# Shaping a minibinder against an Acidobacteriota transmembrane protein

An arginine stood out on the surface of this transmembrane protein from Acidobacteriota, its positive charge set beside a patch of phenylalanine, valine and leucine side chains. A 72-residue minibinder was placed across this site, facing it with its first helix and first two strands.

Target sequence: MGAWLALWLGLAVWPLTPELQAQSLEYQVKAAFLLNFTKFVDWPAAAFAAPDAPITICVIGDDPFGAILDRTVQGESVNGRAVRARRLVPEANPRSCHVLFISRSEQGSLDLIFAALRGSSTLTVSELPGFTRVGGMIEFLIEDGKVRFYINAAAADAASVKLSSRLLRVAKEVRGAR

Starting binder: MSLTEEVIIEFTKNSYLLDVEEDEDGNVFLEFEDKDGNRIYILVDPRSNKAYVFDEEGDLFMEYLLIRRRRQ

The two are predicted to dock like this:
């Protein structure tokens, strides 16, 4: 096992692999959708500690976005509120989050996370398959290489998270609507 | 950051992302909806290092150059 084999592979000038580029674009798109969601959601006034309190987008668990999310929200404001990104360890209290992205690493902790959010108005988002069938509000999926999402409108309504009709029209599927 | 990421970030500020598709040659096609409901179509060509912005009739009305934006 020699450095010459590693150098040969590097000198073959393999640029960024298509798989690595696709993952970067995927999370650029998902980050843009997270910011979009803050523009399409009407939270109750009680969800904010002050009239100028920020809208907080949290990632709990292993962070697939990295700096992409921070760059996406940098300098953004919605309805006079700055948009902030936060990272939470799995044990953190997510109730201060307006949008909570639940990482795949948290699959075994969904019940605990939902219990911690009971009575709050947090928009829950994940890429876990079946997330909207187990009480989640927005589920990302990949269809034909494109980022799509399902919405569980009944779950959002139960949390007093008001989704605009524009957001509902963009979703691939909406559950619990009329 | 890449031209594609910069375009996504810039247009998400005042528009709503609807769709993104990448072809096998690395061209990226983006669709946005502005606040009035009008469609905005964007082609990011990584070879020319340019993004071409079209209105909903398909007429080109803007170009972006990555190099200038990265130096700000």

The structures and binding changes described here are computational predictions, not experimental observations. At each step, a script altered the reference, meaning the best binder so far, and the variant was compared with it.

## Step 1: Glu33Asp and Asp34Val

With Glu33Asp and Asp34Val, the binder ranked far worse, and no reliable complex was predicted. Both second-strand residues had engaged that arginine, the target's Arg166: Glu33 through a salt bridge, Asp34 through a hydrogen bond involving the backbone. Shortening one acid and removing the other may have left it poorly paired.

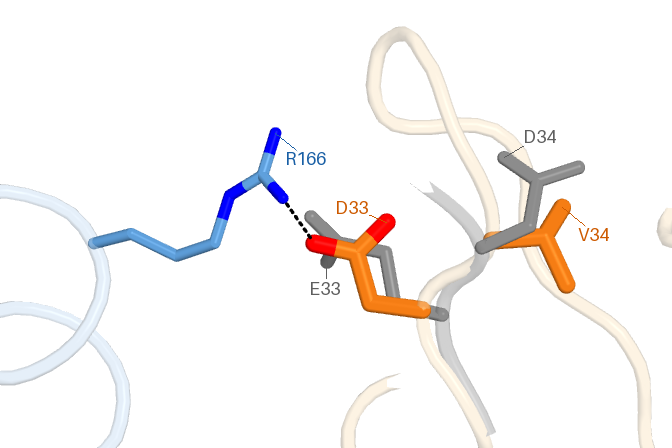
Glu33Asp and Asp34Val near Arg166, with old side chains in gray, new ones in orange and target residues in blue. Throughout, dashed lines are the polar contacts of just the one model drawn; the text follows the consensus of the predictions, so the two can differ.

## Step 2: Tyr16Glu, Leu18Ala and Glu21Leu

Predicted affinity fell steeply with Tyr16Glu, Leu18Ala and Glu21Leu, all in the first strand. Tyr16 had rested against the target's Lys39, Phe40 and Arg166, Leu18 had grazed its Phe33 and Val170, and Glu21 had paired with its Lys146. Losing a ring, nonpolar bulk and a salt bridge together probably explained why the placement became uncertain.

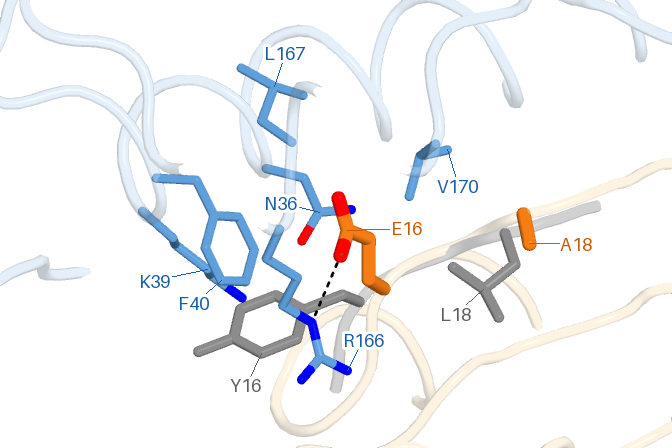
Tyr16Glu and Leu18Ala near the target's Lys39, Phe40, Arg166 and Val170.

## Step 3: Leu18Phe, Glu21Gln and Asp34Glu

The combination of Leu18Phe, Glu21Gln and Asp34Glu underperformed badly in silico and gave no dependable binding mode. Glutamine resembles glutamate in shape but cannot form its salt bridge with the target's Lys146. The larger side chains at 18 and 34 may also have fitted poorly.

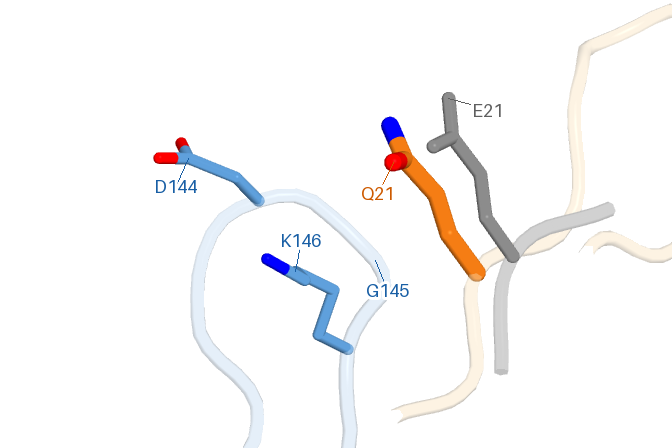
Glu21Gln near the target's Asp144, Gly145 and Lys146.

## Step 4: Asp19Glu and Phe29His

Asp19Glu and Phe29His increased predicted affinity, and this variant became the reference. In the first strand, Asp19 had formed salt bridges with the target's Lys146 and Arg148. The longer Glu19 lay along Lys146 and paired with it alone in this structure. Binder position 29, in the second strand, had no persistent target contact before or after, while Glu22 lost its packing with the target's Leu25. The contacts offered no clear explanation for the gain.

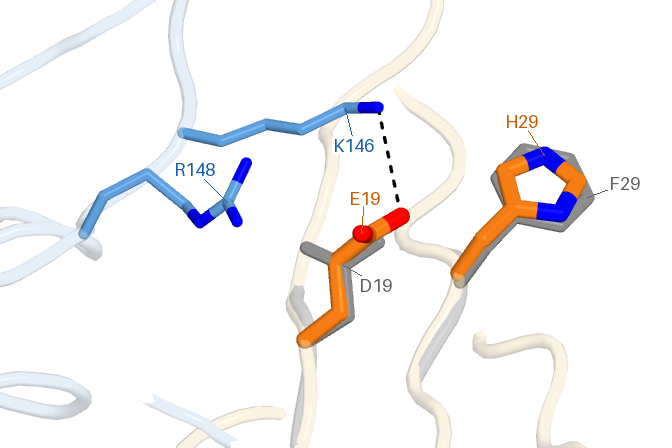
Asp19Glu and Phe29His, with the target's Lys146 and Arg148.

## Step 5: Glu5Leu, Ile8Val and Val28His

By the model, a binder carrying Glu5Leu, Ile8Val and Val28His was much less likely to bind, and its position was unresolved. In the first helix, Glu5 had touched the target's Gln28 and formed a salt bridge with its Arg71, which leucine cannot do. The binder's Ile8 and second-strand Val28 had only brushed the helix bearing the target's Leu25, though their replacements could also have contributed.

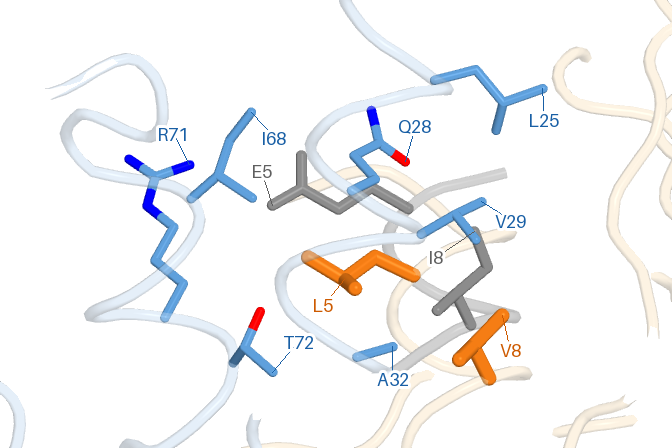
Glu5Leu and Ile8Val near the target's Leu25, Gln28 and Arg71.

## Step 6: Ser2Asp, Tyr16Trp and Leu18Ile

Ser2Asp, Tyr16Trp and Leu18Ile together outperformed the reference in silico and were carried forward. Trp16 kept tyrosine's contacts with the target's Lys39, Phe40 and Arg166 and also reached its Asn36. Loop position 2 still only skimmed the target's Gln28, against which the binder's Ile8 now settled. Ile18 touched the target's Val170 more lightly than leucine had in the preceding reference. Tryptophan's broader ring was a plausible source of the gain, although it was not tested alone.

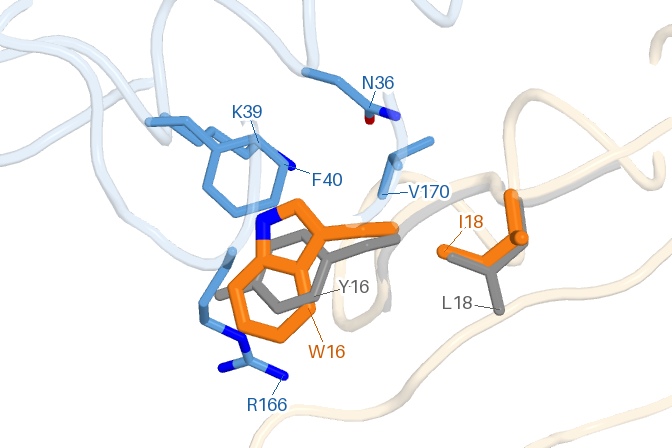
Tyr16Trp and Leu18Ile near the target's Asn36, Lys39, Phe40, Arg166 and Val170.

## Step 7: Thr12Asn and Trp16Tyr

Predicted affinity was much lower with Thr12Asn and Trp16Tyr, and no convincing complex emerged. In the first helix, Thr12 had leaned on the target's Leu35 and made a backbone-mediated hydrogen bond with its Lys39. Tyrosine at 16 had been tolerated earlier, so suspicion fell more on asparagine, which lacks threonine's methyl group.

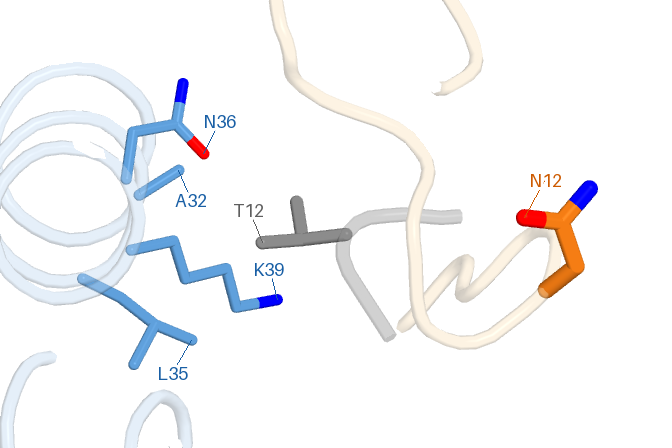
Thr12Asn near the target's Leu35 and Lys39, with the variant overlaid on the reference pose.

## Step 8: Glu5Ala, Leu17Tyr and Ile18Val

The variant with Glu5Ala, Leu17Tyr and Ile18Val ranked far worse. First-strand Leu17 had nestled against the target's Val29 and Phe33, with a backbone hydrogen bond to its Asn36. The binder now sat differently: Tyr17 met the target's Val170, Val18 met its Val29, and Trp16 left its Lys39. Ala5 contacted the target's Gln28 but could not pair with Arg71. New contacts from the binder's Thr12 and Lys13 apparently did not compensate.

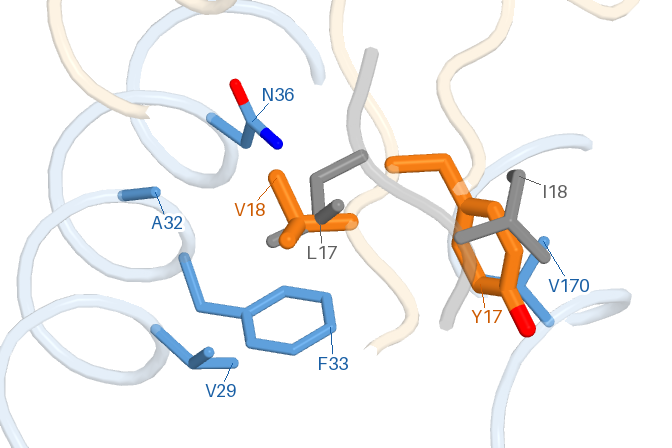
Leu17Tyr and Ile18Val near the target's Val29, Phe33, Asn36 and Val170.

## Step 9: Thr4Ser and Trp16Tyr

Thr4Ser with Trp16Tyr decreased predicted affinity. In the first helix, Thr4 had only grazed the target, whereas Ser4 hydrogen-bonded to its Gln28, as did Glu5 through a backbone bond. However, the binder's Ile8 lost its packing there, and Tyr16 fell short of the target's Asn36. This was consistent with a benefit from the larger ring.

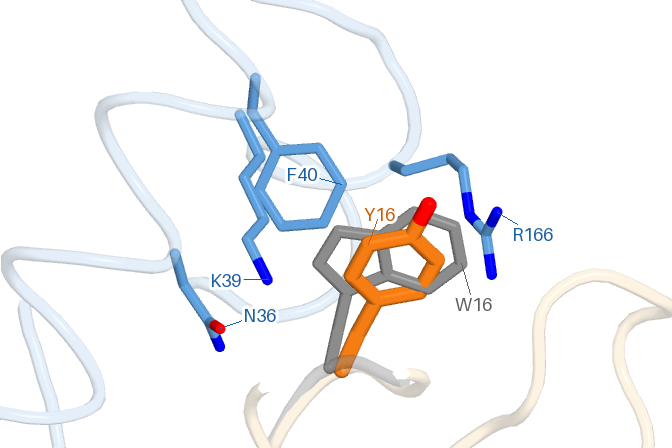
Trp16Tyr near the target's Asn36, Lys39, Phe40 and Arg166.

## Step 10: Lys13Gln, Trp16Ile and Glu21Gln

With Lys13Gln, Trp16Ile and Glu21Gln, the binder underperformed in silico. First-helix position 13 went from a glancing contact to a backbone hydrogen bond with the target's Lys39. Ile16 kept the target's Phe40 and Arg166 and gained Val170, but gave up Asn36 and Lys39. Gln21 stayed against the target's Lys146 without a salt bridge. Losing either the flat ring or the charge could have outweighed the gains.

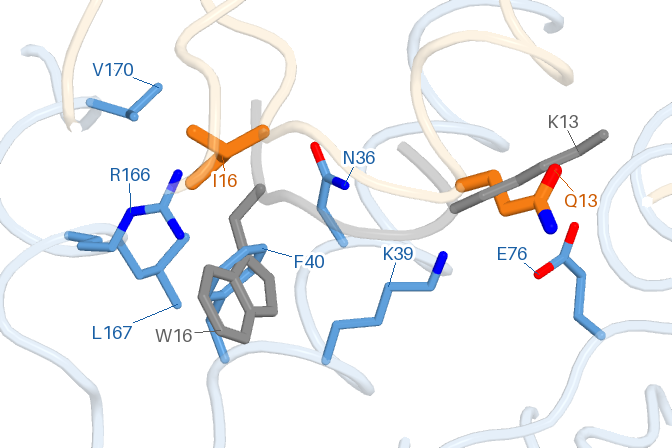
Trp16Ile and Lys13Gln near the target's Lys39, Phe40, Glu76 and Arg166.

## Step 11: Glu19Gln and Glu22Phe

Predicted affinity dropped sharply with Glu19Gln and Glu22Phe. In the current reference, Glu19 paired with both Lys146 and Arg148 of the target. Gln19 lost those salt bridges, and the binder's Glu21 lost its own. Phe22, further along the strand, turned a faint contact with the target's Leu25 into firm packing, and also touched its Gly145, forming a backbone hydrogen bond. Charge pairing seemed to matter more than these additions.

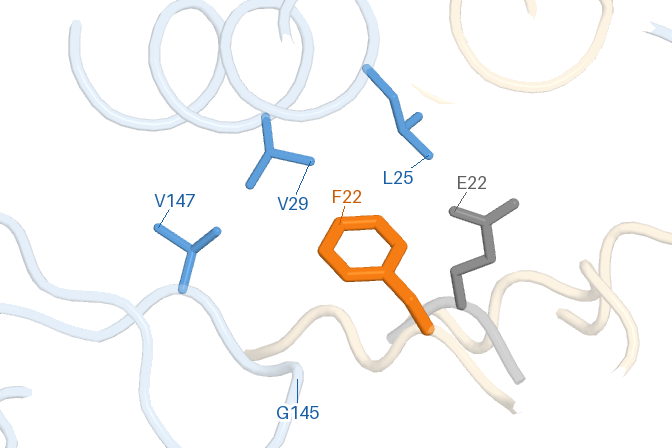
Glu22Phe near the target's Leu25 and Gly145.

## Step 12: Glu33Arg and Asp34Glu

Glu33Arg and Asp34Glu made binding far less likely, by the model. The binder's Glu33 had by now been bridging the target's Arg166 and Arg169. Arg33 made no lasting contact, probably because like charges repel, while position 34 remained marginal. The binder's Ile8 and Trp16 also lost packing with the target's Gln28 and Lys39, respectively.

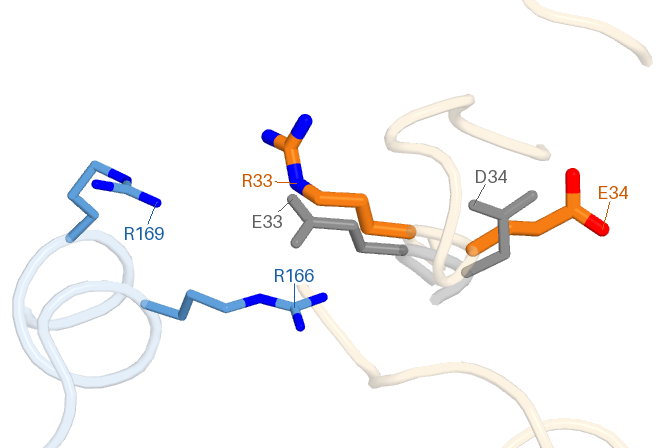
Glu33Arg and Asp34Glu near the target's Arg166 and Arg169.

## Step 13: Ile8Ser and Glu21Ser

Ile8Ser and Glu21Ser ranked far below the reference, and the model could not place the binder reliably. Ile8 had lain against the target's Gln28, and Glu21 had paired with its Lys146. Small, neutral serine was presumably a poor substitute for either the bulk or the charge.

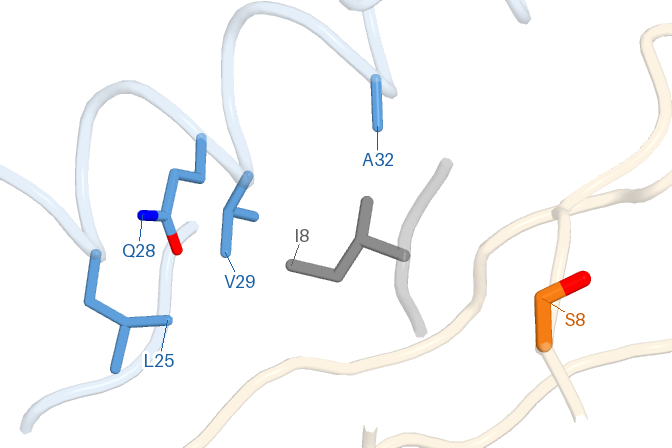
Ile8Ser near the target's Leu25, Gln28, Val29 and Ala32, overlaid on the reference pose.

## Step 14: Ile8Tyr and Glu21Gln

Ile8Tyr with Glu21Gln greatly lowered predicted affinity and left the binding mode uncertain. Gln21 again removed the charge facing the target's Lys146, but had been compatible with a defined complex in step 10. Tyrosine may therefore have added to the loss by crowding the target helix around Gln28.

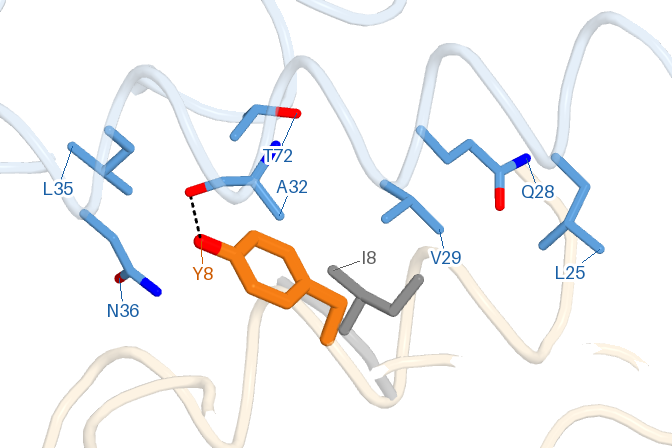
Ile8Tyr near the target's Gln28, Ala32 and Leu35.

## Step 15: Asp2Asn, Thr12Ile and Ile18Phe

The binder with Asp2Asn, Thr12Ile and Ile18Phe underperformed severely in silico, with no trustworthy docked structure. Asp2 and Ile18 had made only light contacts. Isoleucine at 12 replaced threonine's hydroxyl with extra bulk beside the target's Leu35 and Lys39. Phe18, as in step 3, may have been too large for the space by the target's Phe33 and Val170.

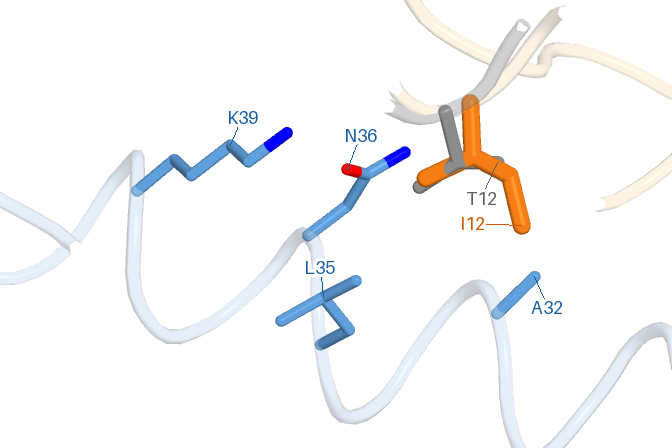
Thr12Ile near the target's Ala32, Leu35, Asn36 and Lys39.

## Step 16: Glu5Asp, Leu17Phe and Val28Ser

Predicted affinity was far lower with Glu5Asp, Leu17Phe and Val28Ser, and no clear binding mode was found. Shorter Asp5 may not have reached the target's Arg71, and Ser28 removed nonpolar surface that had rested on its Leu25. Phe17, like Tyr17 earlier, may have been a poor fit for leucine's place against the target's Val29 and Phe33.

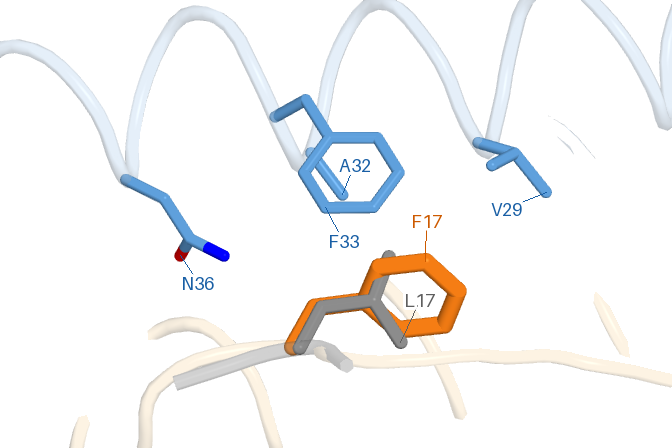
Leu17Phe near the target's Val29, Ala32, Phe33 and Asn36.

## The resulting binder

The best design came from step 6 and carried Ser2Asp, Tyr16Trp, Leu18Ile, Asp19Glu and Phe29His. It ranked better than the starting binder, and its interface was predicted with confidence.

Final binder: MDLTEEVIIEFTKNSWLIEVEEDEDGNVHLEFEDKDGNRIYILVDPRSNKAYVFDEEGDLFMEYLLIRRRRQ

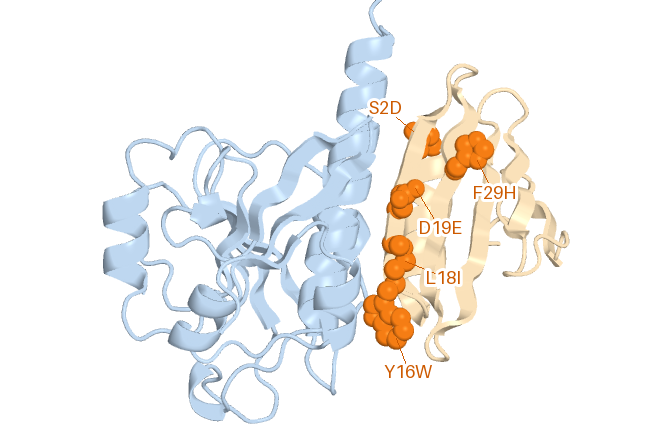
The final complex, with the target in pale blue, the binder in pale orange and side chains differing from the start as orange spheres.

## What the predictions favored

Because changes came in groups, preferences at single positions remained inferences. The predictions favored a nonpolar center: binder Leu17, Val20 and Val28 covered the target's Leu25, Val29 and Phe33, while Ile8, Ile9 and the small Thr12 lined the helical contact. A broad aromatic ring at binder position 16, preferably tryptophan, suited the target's Asn36, Lys39, Phe40 and Arg166.

Around this center, the predictions favored glutamates facing positive charges: binder Glu5 for the target's Arg71, Glu19 for Lys146 and Arg148, Glu21 for Lys146, and Glu33 for Arg166 and Arg169. They argued against neutralizing these acids, shortening those at 5 or 33, reversing the charge at 33, replacing Thr12, shrinking Ile8, or introducing aromatic rings at binder positions 8, 17 or 18.